Client: The target is the ATP synthase epsilon chain from Rhodobacterales.

Target sequence: MAEKLQFDLVTPERSLASYEATEVQIPAADGDLTALANHAPLITTLRPGILKVASETGTQEYLVTGGFAEISDKSTSVLAEKAAPASEATQEMIDEIVADAKRALDNAPADQIDILAKQIADIVSLANQLGLRA

Starting binder: SERERELRRVERLLRQVREHKAFLRRFLKGMEKRERENPEEGREVRERMKRAVKRILEIFEEAEEELERRREELERQ

Computed backbone of the complex, before any changes:
Amino acid sequence: MAEKLQFDLVTPERSLASYEATEVQIPAADGDLTALANHAPLITTLRPGILKVASETGTQEYLVTGGFAEISDKSTSVLAEKAAPASEATQEMIDEIVADAKRALDNAPADQIDILAKQIADIVSLANQLGLRA
Amino acid sequence: SERERELRRVERLLRQVREHKAFLRRFLKGMEKRERENPEEGREVRERMKRAVKRILEIFEEAEEELERRREELERQ
Repeated sequence: MAEKLQFDLVTPERSLASYEATEVQIPAADGDLTALANHAPLITTLRPGILKVASETGTQEYLVTGGFAEISDKSTSVLAEKAAPASEATQEMIDEIVADAKRALDNAPADQIDILAKQIADIVSLANQLGLRA
Repeated sequence: SERERELRRVERLLRQVREHKAFLRRFLKGMEKRERENPEEGREVRERMKRAVKRILEIFEEAEEELERRREELERQ
């Protein structure tokens, strides 16, 4: 029986999820990672992607873009600029995410172009995973 | 040179840290606005997340101070 951790997912506008989980798969900027109970403390930035959360009732998936995950031995807290249940993702949401990323790239200093180009590639991959167009 | 490469790296990291701090401050402001509008709704989750934001902000504040000292050291060389 896997030990449980508190999972919270929040955007500036609302709390999307708050429940006990057994495993959280996080699309972290430096590479995907899995948070379990008793994980060593870690803070990481998010890349656009799918957050996957296992609990006693099953697995839930969330679209996330931007933000941070804070991991501790008893919790995983995700602060996302934008988030939604994957099942509720719409083409309009993807279009907005793409538009914001393109504006950021258009305005980027030279030393940020590679990072922002990777962000767009991650958004294209995210859209494909959702069966949508980027 | 190696010094010039390190200075560029430090300056890039400073911009990133400052952008992260700006995001976190907007995030905190948004949560505080929702708290004023609906004090009891989701209070426990909001308080946990506010503490998390503040912890992350403290880390980036310390990182910014260290990077500024490193930049000043490199500029004196």

What is the site like?

Consultant: It spans strands, loops and a helical stretch, with both greasy and charged side chains. All structures and binding effects here are computed, not measured.

Client: Verdict on binder histidine 20 to valine with arginine 55 to tyrosine? His20 rests on the target's Phe68; Arg55 pairs with its Glu70.

Consultant: Predicted to be very detrimental, so the start remains the reference. Val20 still meets Phe68, but Tyr55 trades the salt bridge for contact with target Ile43, a plausible cost.

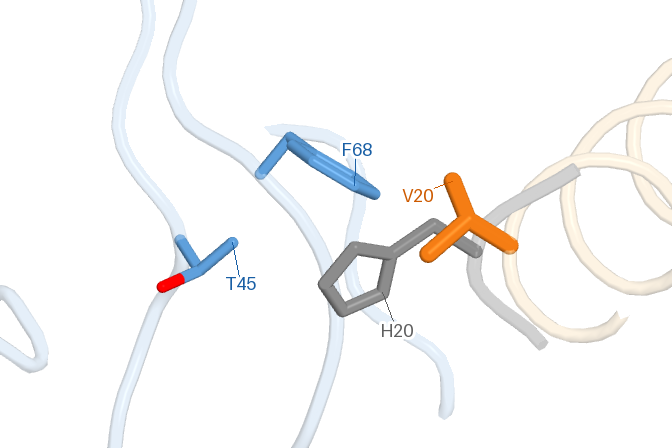
Histidine 20 to valine near Thr45 and Phe68, with the old side chain gray, the new orange and target residues blue. Throughout, dashed lines are the polar contacts of just the one model drawn; the description keeps to bonds found in a majority of the models.

Client: Would arginine 15 to phenylalanine with glycine 42 to aspartate compromise the hold? Arg15 pairs with target Asp111; Gly42, in the binder's loop, has no steady partner.

Consultant: Unlikely; the predicted hold tightens, making this the reference. Phe15 lies against target Pro109 and Gln112, Asp42 meets Ser15, and binder Arg12 now bonds to Asp111's backbone and Asp114. Added packing with a replacement salt bridge may explain it.

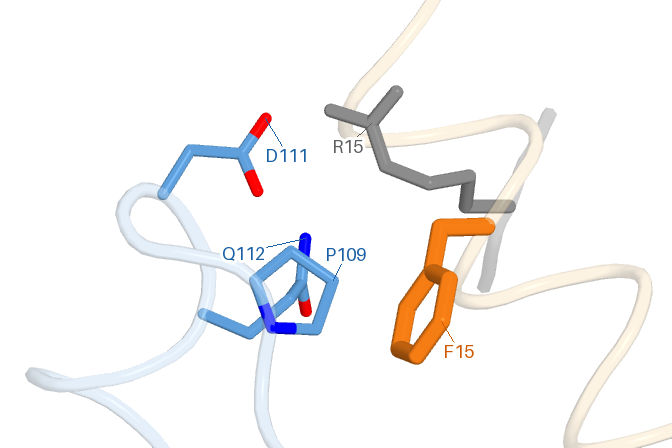
Arginine 15 to phenylalanine near Pro109, Asp111 and Gln112.

Client: Does arginine 48 to glutamate with isoleucine 56 to threonine weaken the interaction? Arg48 engages target Gln6, Asp8 and Ser18; Ile56 touches Ile43 and Phe68.

Consultant: Yes, greatly, in the prediction. Glu48 finds no partner and Thr56 loses Phe68. Negative charge near Asp8 and reduced greasy contact could both hurt.

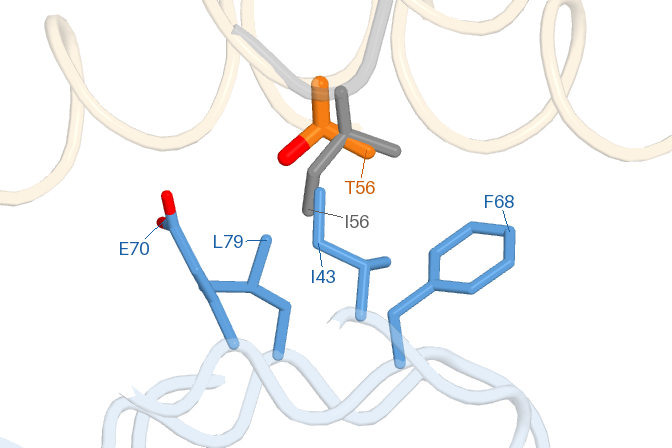
Isoleucine 56 to threonine near Ile43, Phe68, Glu70 and Leu79.

Client: Characterise phenylalanine 27 to glutamine with arginine 34 to aspartate. Phe27 covers target Val10, Thr11, Pro12 and Leu79; Arg34 engages the stretch from Thr11 to Arg14.

Consultant: Very unfavourable: predicted binding suffers. Gln27 hydrogen-bonds to target Ala80's backbone but loses Val10, and Asp34 disengages. One polar bond probably cannot repay those losses.

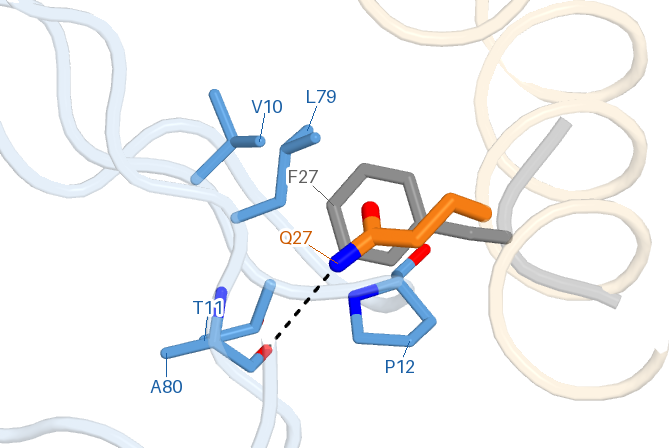
Phenylalanine 27 to glutamine near Val10, Pro12, Leu79 and Ala80.

Client: Is the variant with aspartate 42 to tyrosine and valine 53 to glycine stronger? Asp42 touches target Ser15; Val53 grazes Leu79.

Consultant: Yes, predicted stronger, and it becomes the reference. Both positions keep their partners, while binder Phe23 gains Leu79 and Ala80, and binder Arg26 pairs with Glu81. The binder may settle closer, though neither substitution can be credited alone.

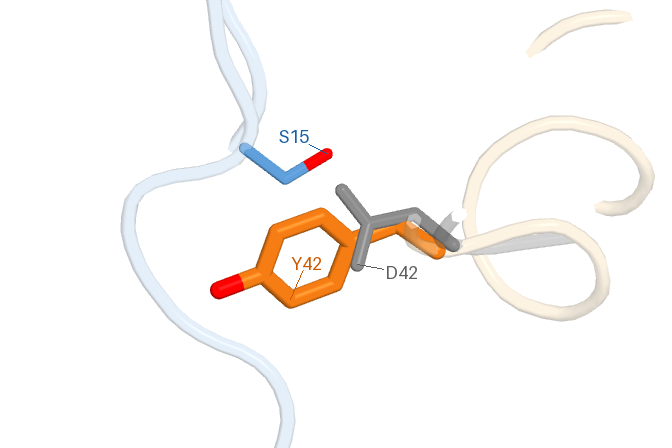
Aspartate 42 to tyrosine near Ser15.

Client: Verdict on arginine 26 to histidine with phenylalanine 60 to methionine? Arg26 pairs with target Glu81; Phe60 touches Phe68.

Consultant: Neutral by prediction, so the reference stays. His26 moves onto target Pro12 and Met60 keeps Phe68. Binder Arg12's salt bridge disappears along with Arg26's, suggesting neither is essential.

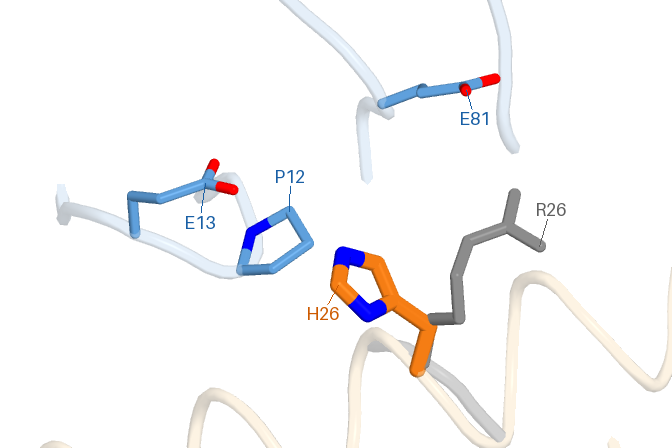
Arginine 26 to histidine near Pro12, Glu13 and Glu81.

Client: Would arginine 12 to lysine with arginine 34 to tryptophan compromise the hold? Arg12 bonds to target Asp111, Gln112 and Asp114; Arg34 touches Glu13 and Arg14 and hydrogen-bonds to Ser15.

Consultant: Yes, it is expected to loosen. Lys12 loses the bonds to Asp111 and Asp114, Trp34 loses the Ser15 bond, and binder Met31 leaves Pro12. Either substitution could be responsible.

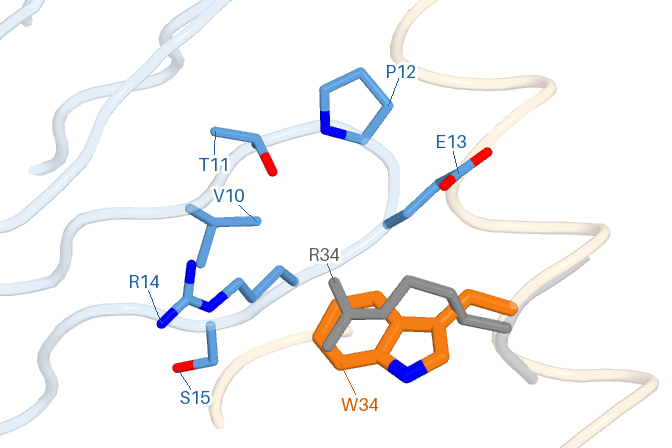
Arginine 34 to tryptophan near Glu13, Arg14 and Ser15.

Client: Does arginine 12 to lysine weaken the interaction when combined with glutamate 19 to glutamine? Glu19 has no steady target contact.

Consultant: No, the modelled interaction is essentially unaffected. Gln19 stays unengaged and Lys12 loses the same bonds, which points toward Trp34 as the earlier problem.

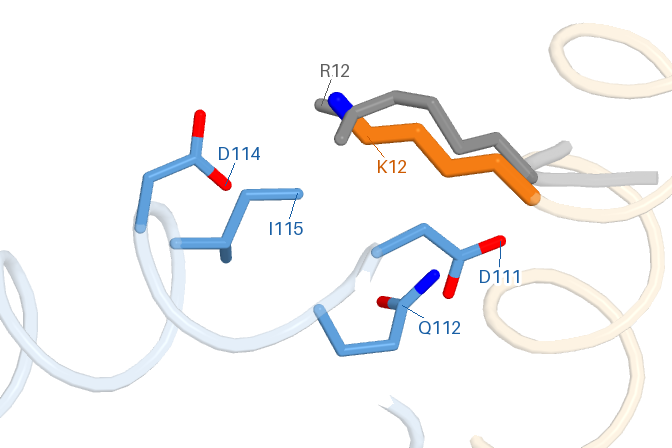
Arginine 12 to lysine near Asp111, Gln112 and Asp114.

Client: Then characterise glutamate 19 to glutamine with arginine 34 to tryptophan, replacing Ser15's partner.

Consultant: Unfavourable: predicted binding suffers. Trp34 touches target Glu13, Arg14 and Ser15 without the hydrogen bond, and binder Met31 again leaves Pro12. Since Gln19 appears tolerated, the bulky ring probably fits this polar edge poorly.

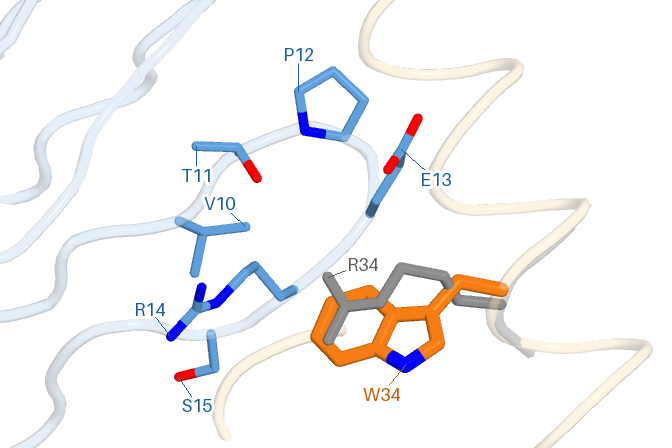
Arginine 34 to tryptophan near Pro12, Glu13, Arg14 and Ser15.

Client: Is the variant with arginine 26 to alanine and arginine 55 to leucine stronger? They pair with target Glu81 and Glu70 respectively.

Consultant: No, predicted weaker. Ala26 touches nothing steadily and Leu55 turns to target Ile43. Given that His26 is tolerated, losing the Glu70 bridge is the likelier cost.

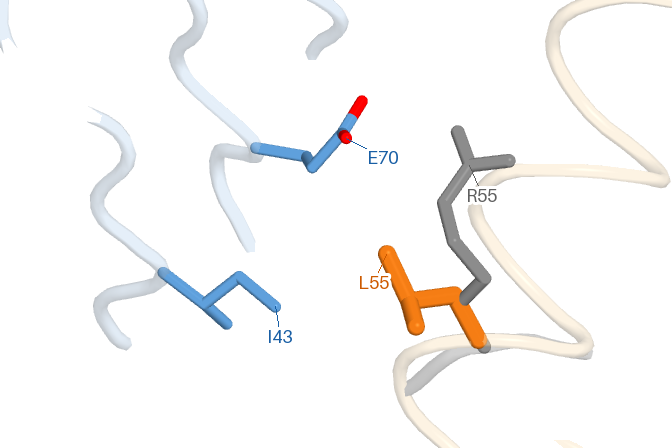
Arginine 55 to leucine near Ile43 and Glu70.

Client: Verdict on methionine 31 to phenylalanine with arginine 55 to tyrosine? Met31 touches target Val10 and Pro12; Arg55 holds Glu70.

Consultant: Very detrimental, as modelled. Phe31 keeps only Val10, and Tyr55 again settles on Ile43. Each variant removing Arg55 fares worse, suggesting its charge matters, though it never changes alone.

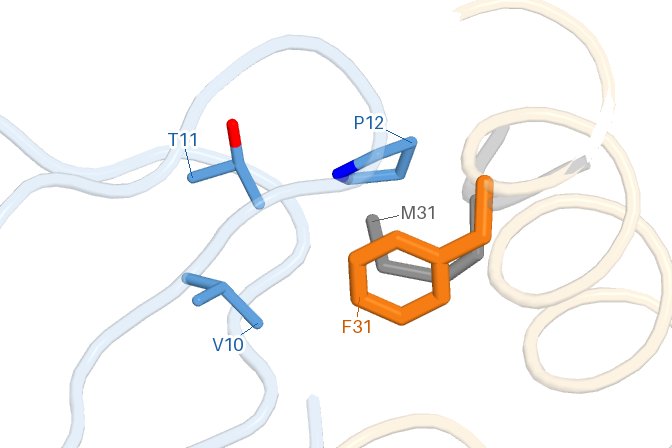
Methionine 31 to phenylalanine near Val10, Thr11 and Pro12.

Client: Would phenylalanine 27 to leucine with isoleucine 56 to glutamate compromise the hold? Phe27 spans target Val10 to Pro12, plus Leu79; Ile56 touches Ile43, Phe68 and Leu79.

Consultant: Yes, severely, the prediction suggests, and the binder shifts position. Leu27 loses Val10 and Thr11; Glu56 keeps only Ile43. A charge probably suits this greasy surface badly.

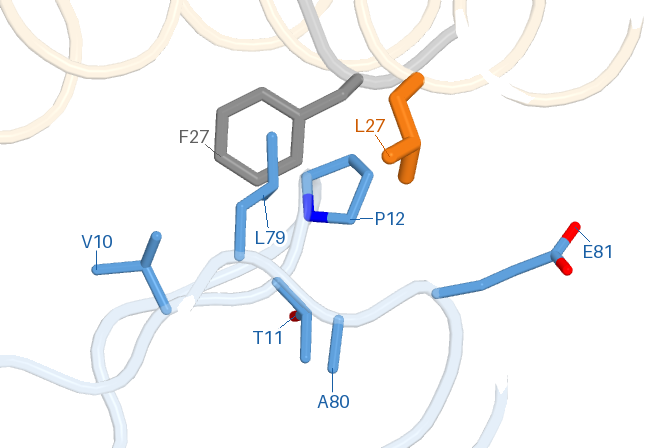
Phenylalanine 27 to leucine near Val10, Pro12, Leu79 and Glu81.

Client: Does glutamine 16 to phenylalanine with alanine 52 to leucine weaken the interaction? Gln16 hydrogen-bonds to target Gln112; Ala52 brushes Glu70 and Leu79.

Consultant: Yes, it is predicted to. Leu52 presses on both neighbours, but Phe16 only grazes target Thr45, and binder Arg12 loses contacts. The extra bulk may not repay the disrupted bonding at Gln112.

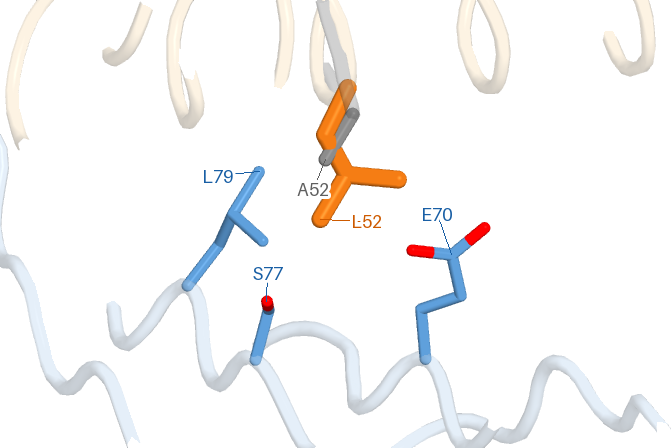
Alanine 52 to leucine near Glu70, Ser77 and Leu79.

Client: Characterise arginine 12 to tyrosine with arginine 26 to lysine. Arg12 engages target Asp111, Gln112 and Asp114; Arg26 pairs with Glu81.

Consultant: Unfavourable for predicted binding. Tyr12 lies on Gln112 and Ile115, Lys26 hardly reaches Glu81, and binder Phe15 leaves Pro109. Since Lys12 is tolerated, this acidic patch may prefer a flexible, positive side chain.

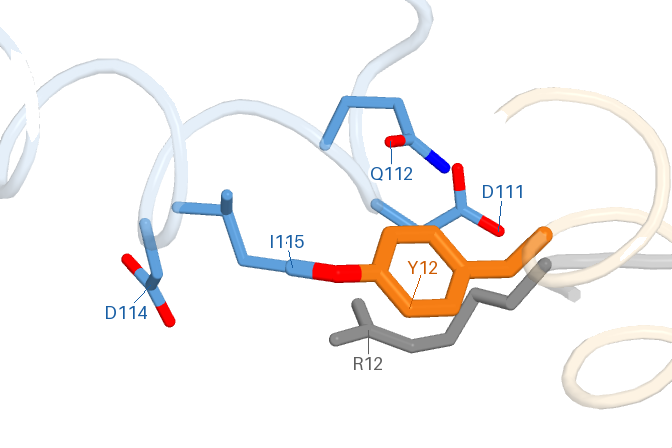
Arginine 12 to tyrosine near Asp111, Gln112, Asp114 and Ile115.

Client: Is the variant with phenylalanine 23 to tryptophan and phenylalanine 60 to arginine stronger? Phe23 covers target Gly67, Phe68 and Leu79 to Glu81; Phe60 touches Phe68.

Consultant: No, predicted weaker. Trp23 keeps those partners and hydrogen-bonds to Glu81, but Arg60 only skims Ile43 and Phe68, and binder Arg12 and Arg26 lose their salt bridges. Poorer cover of Phe68 may contribute.

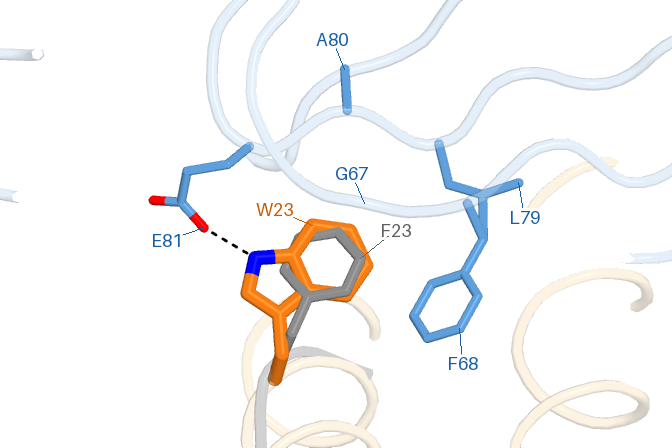
Phenylalanine 23 to tryptophan near Gly67, Phe68, Leu79 and Glu81.

Client: Verdict on phenylalanine 27 to serine with phenylalanine 60 to leucine? These rings cover the target's Val10 patch and Phe68 respectively.

Consultant: Predicted to be very detrimental. Ser27 retains only Leu79, and Leu60 scarcely reaches Phe68. Like glutamine and leucine at 27, serine loses Val10, so a large ring seems needed there.

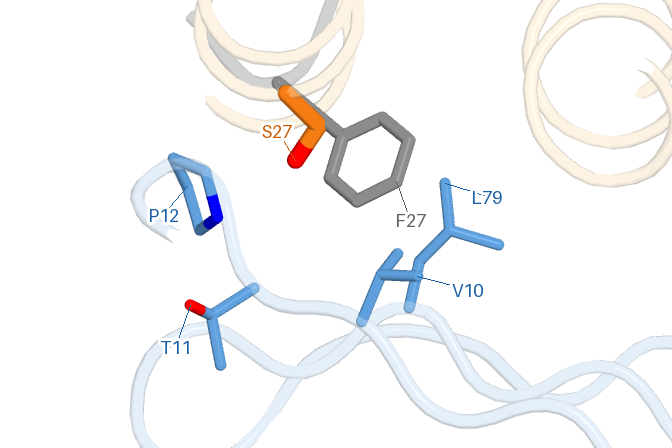
Phenylalanine 27 to serine near Val10, Thr11, Pro12 and Leu79.

Client: Would phenylalanine 23 to isoleucine with methionine 31 to isoleucine compromise the hold? Phe23 spans target Gly67, Phe68 and Leu79 to Glu81; Met31 touches Val10 and Pro12.

Consultant: Yes, the modelled hold weakens. Ile23 keeps only Phe68 and Glu81, and Ile31 just brushes Pro12. Shorter, branched side chains probably lack the reach.

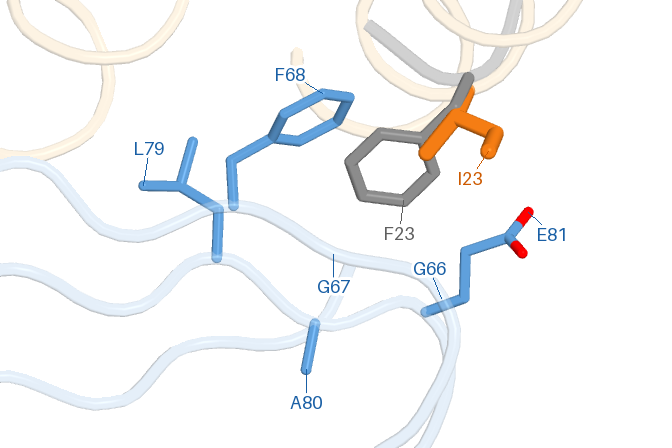
Phenylalanine 23 to isoleucine near Gly67, Phe68, Leu79 and Glu81.

Client: Which design is best overall?

Consultant: The reference carrying arginine 15 to phenylalanine, glycine 42 to tyrosine (by way of aspartate) and valine 53 to glycine. It is predicted to bind far better than the start, with a confidently modelled interface.

Final binder: SERERELRRVERLLFQVREHKAFLRRFLKGMEKRERENPEEYREVRERMKRAGKRILEIFEEAEEELERRREELERQ

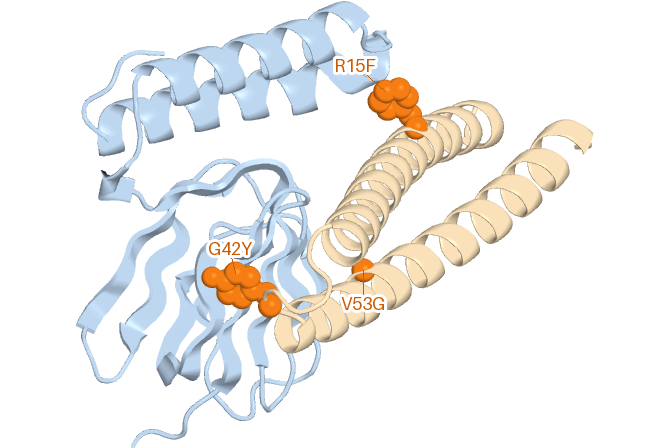
The whole final complex, target pale blue and binder pale orange, with side chains that differ from the start as orange spheres.

Client: What does this target want from a binder?

Consultant: The predictions favour a greasy core over the target's Val10, Pro12, Ile43, Phe68 and Leu79. On the binder, that means phenylalanine at 23 and 27, methionine at 31, isoleucine at 56, and phenylalanine or methionine at 60.

Around it, they favour binder Arg48 facing Asp8, Arg55 facing Glu70, Arg34 bonding to Ser15, and arginine or lysine at 12. Phe15, Tyr42 and Gly53 belong to the improved combinations, while positions 19 and 26 allow some change.

They disfavour shrinking the core side chains, placing charges among them, and trading Arg34 or Arg55 for greasy bulk. Because substitutions come in pairs, these individual preferences remain inferences.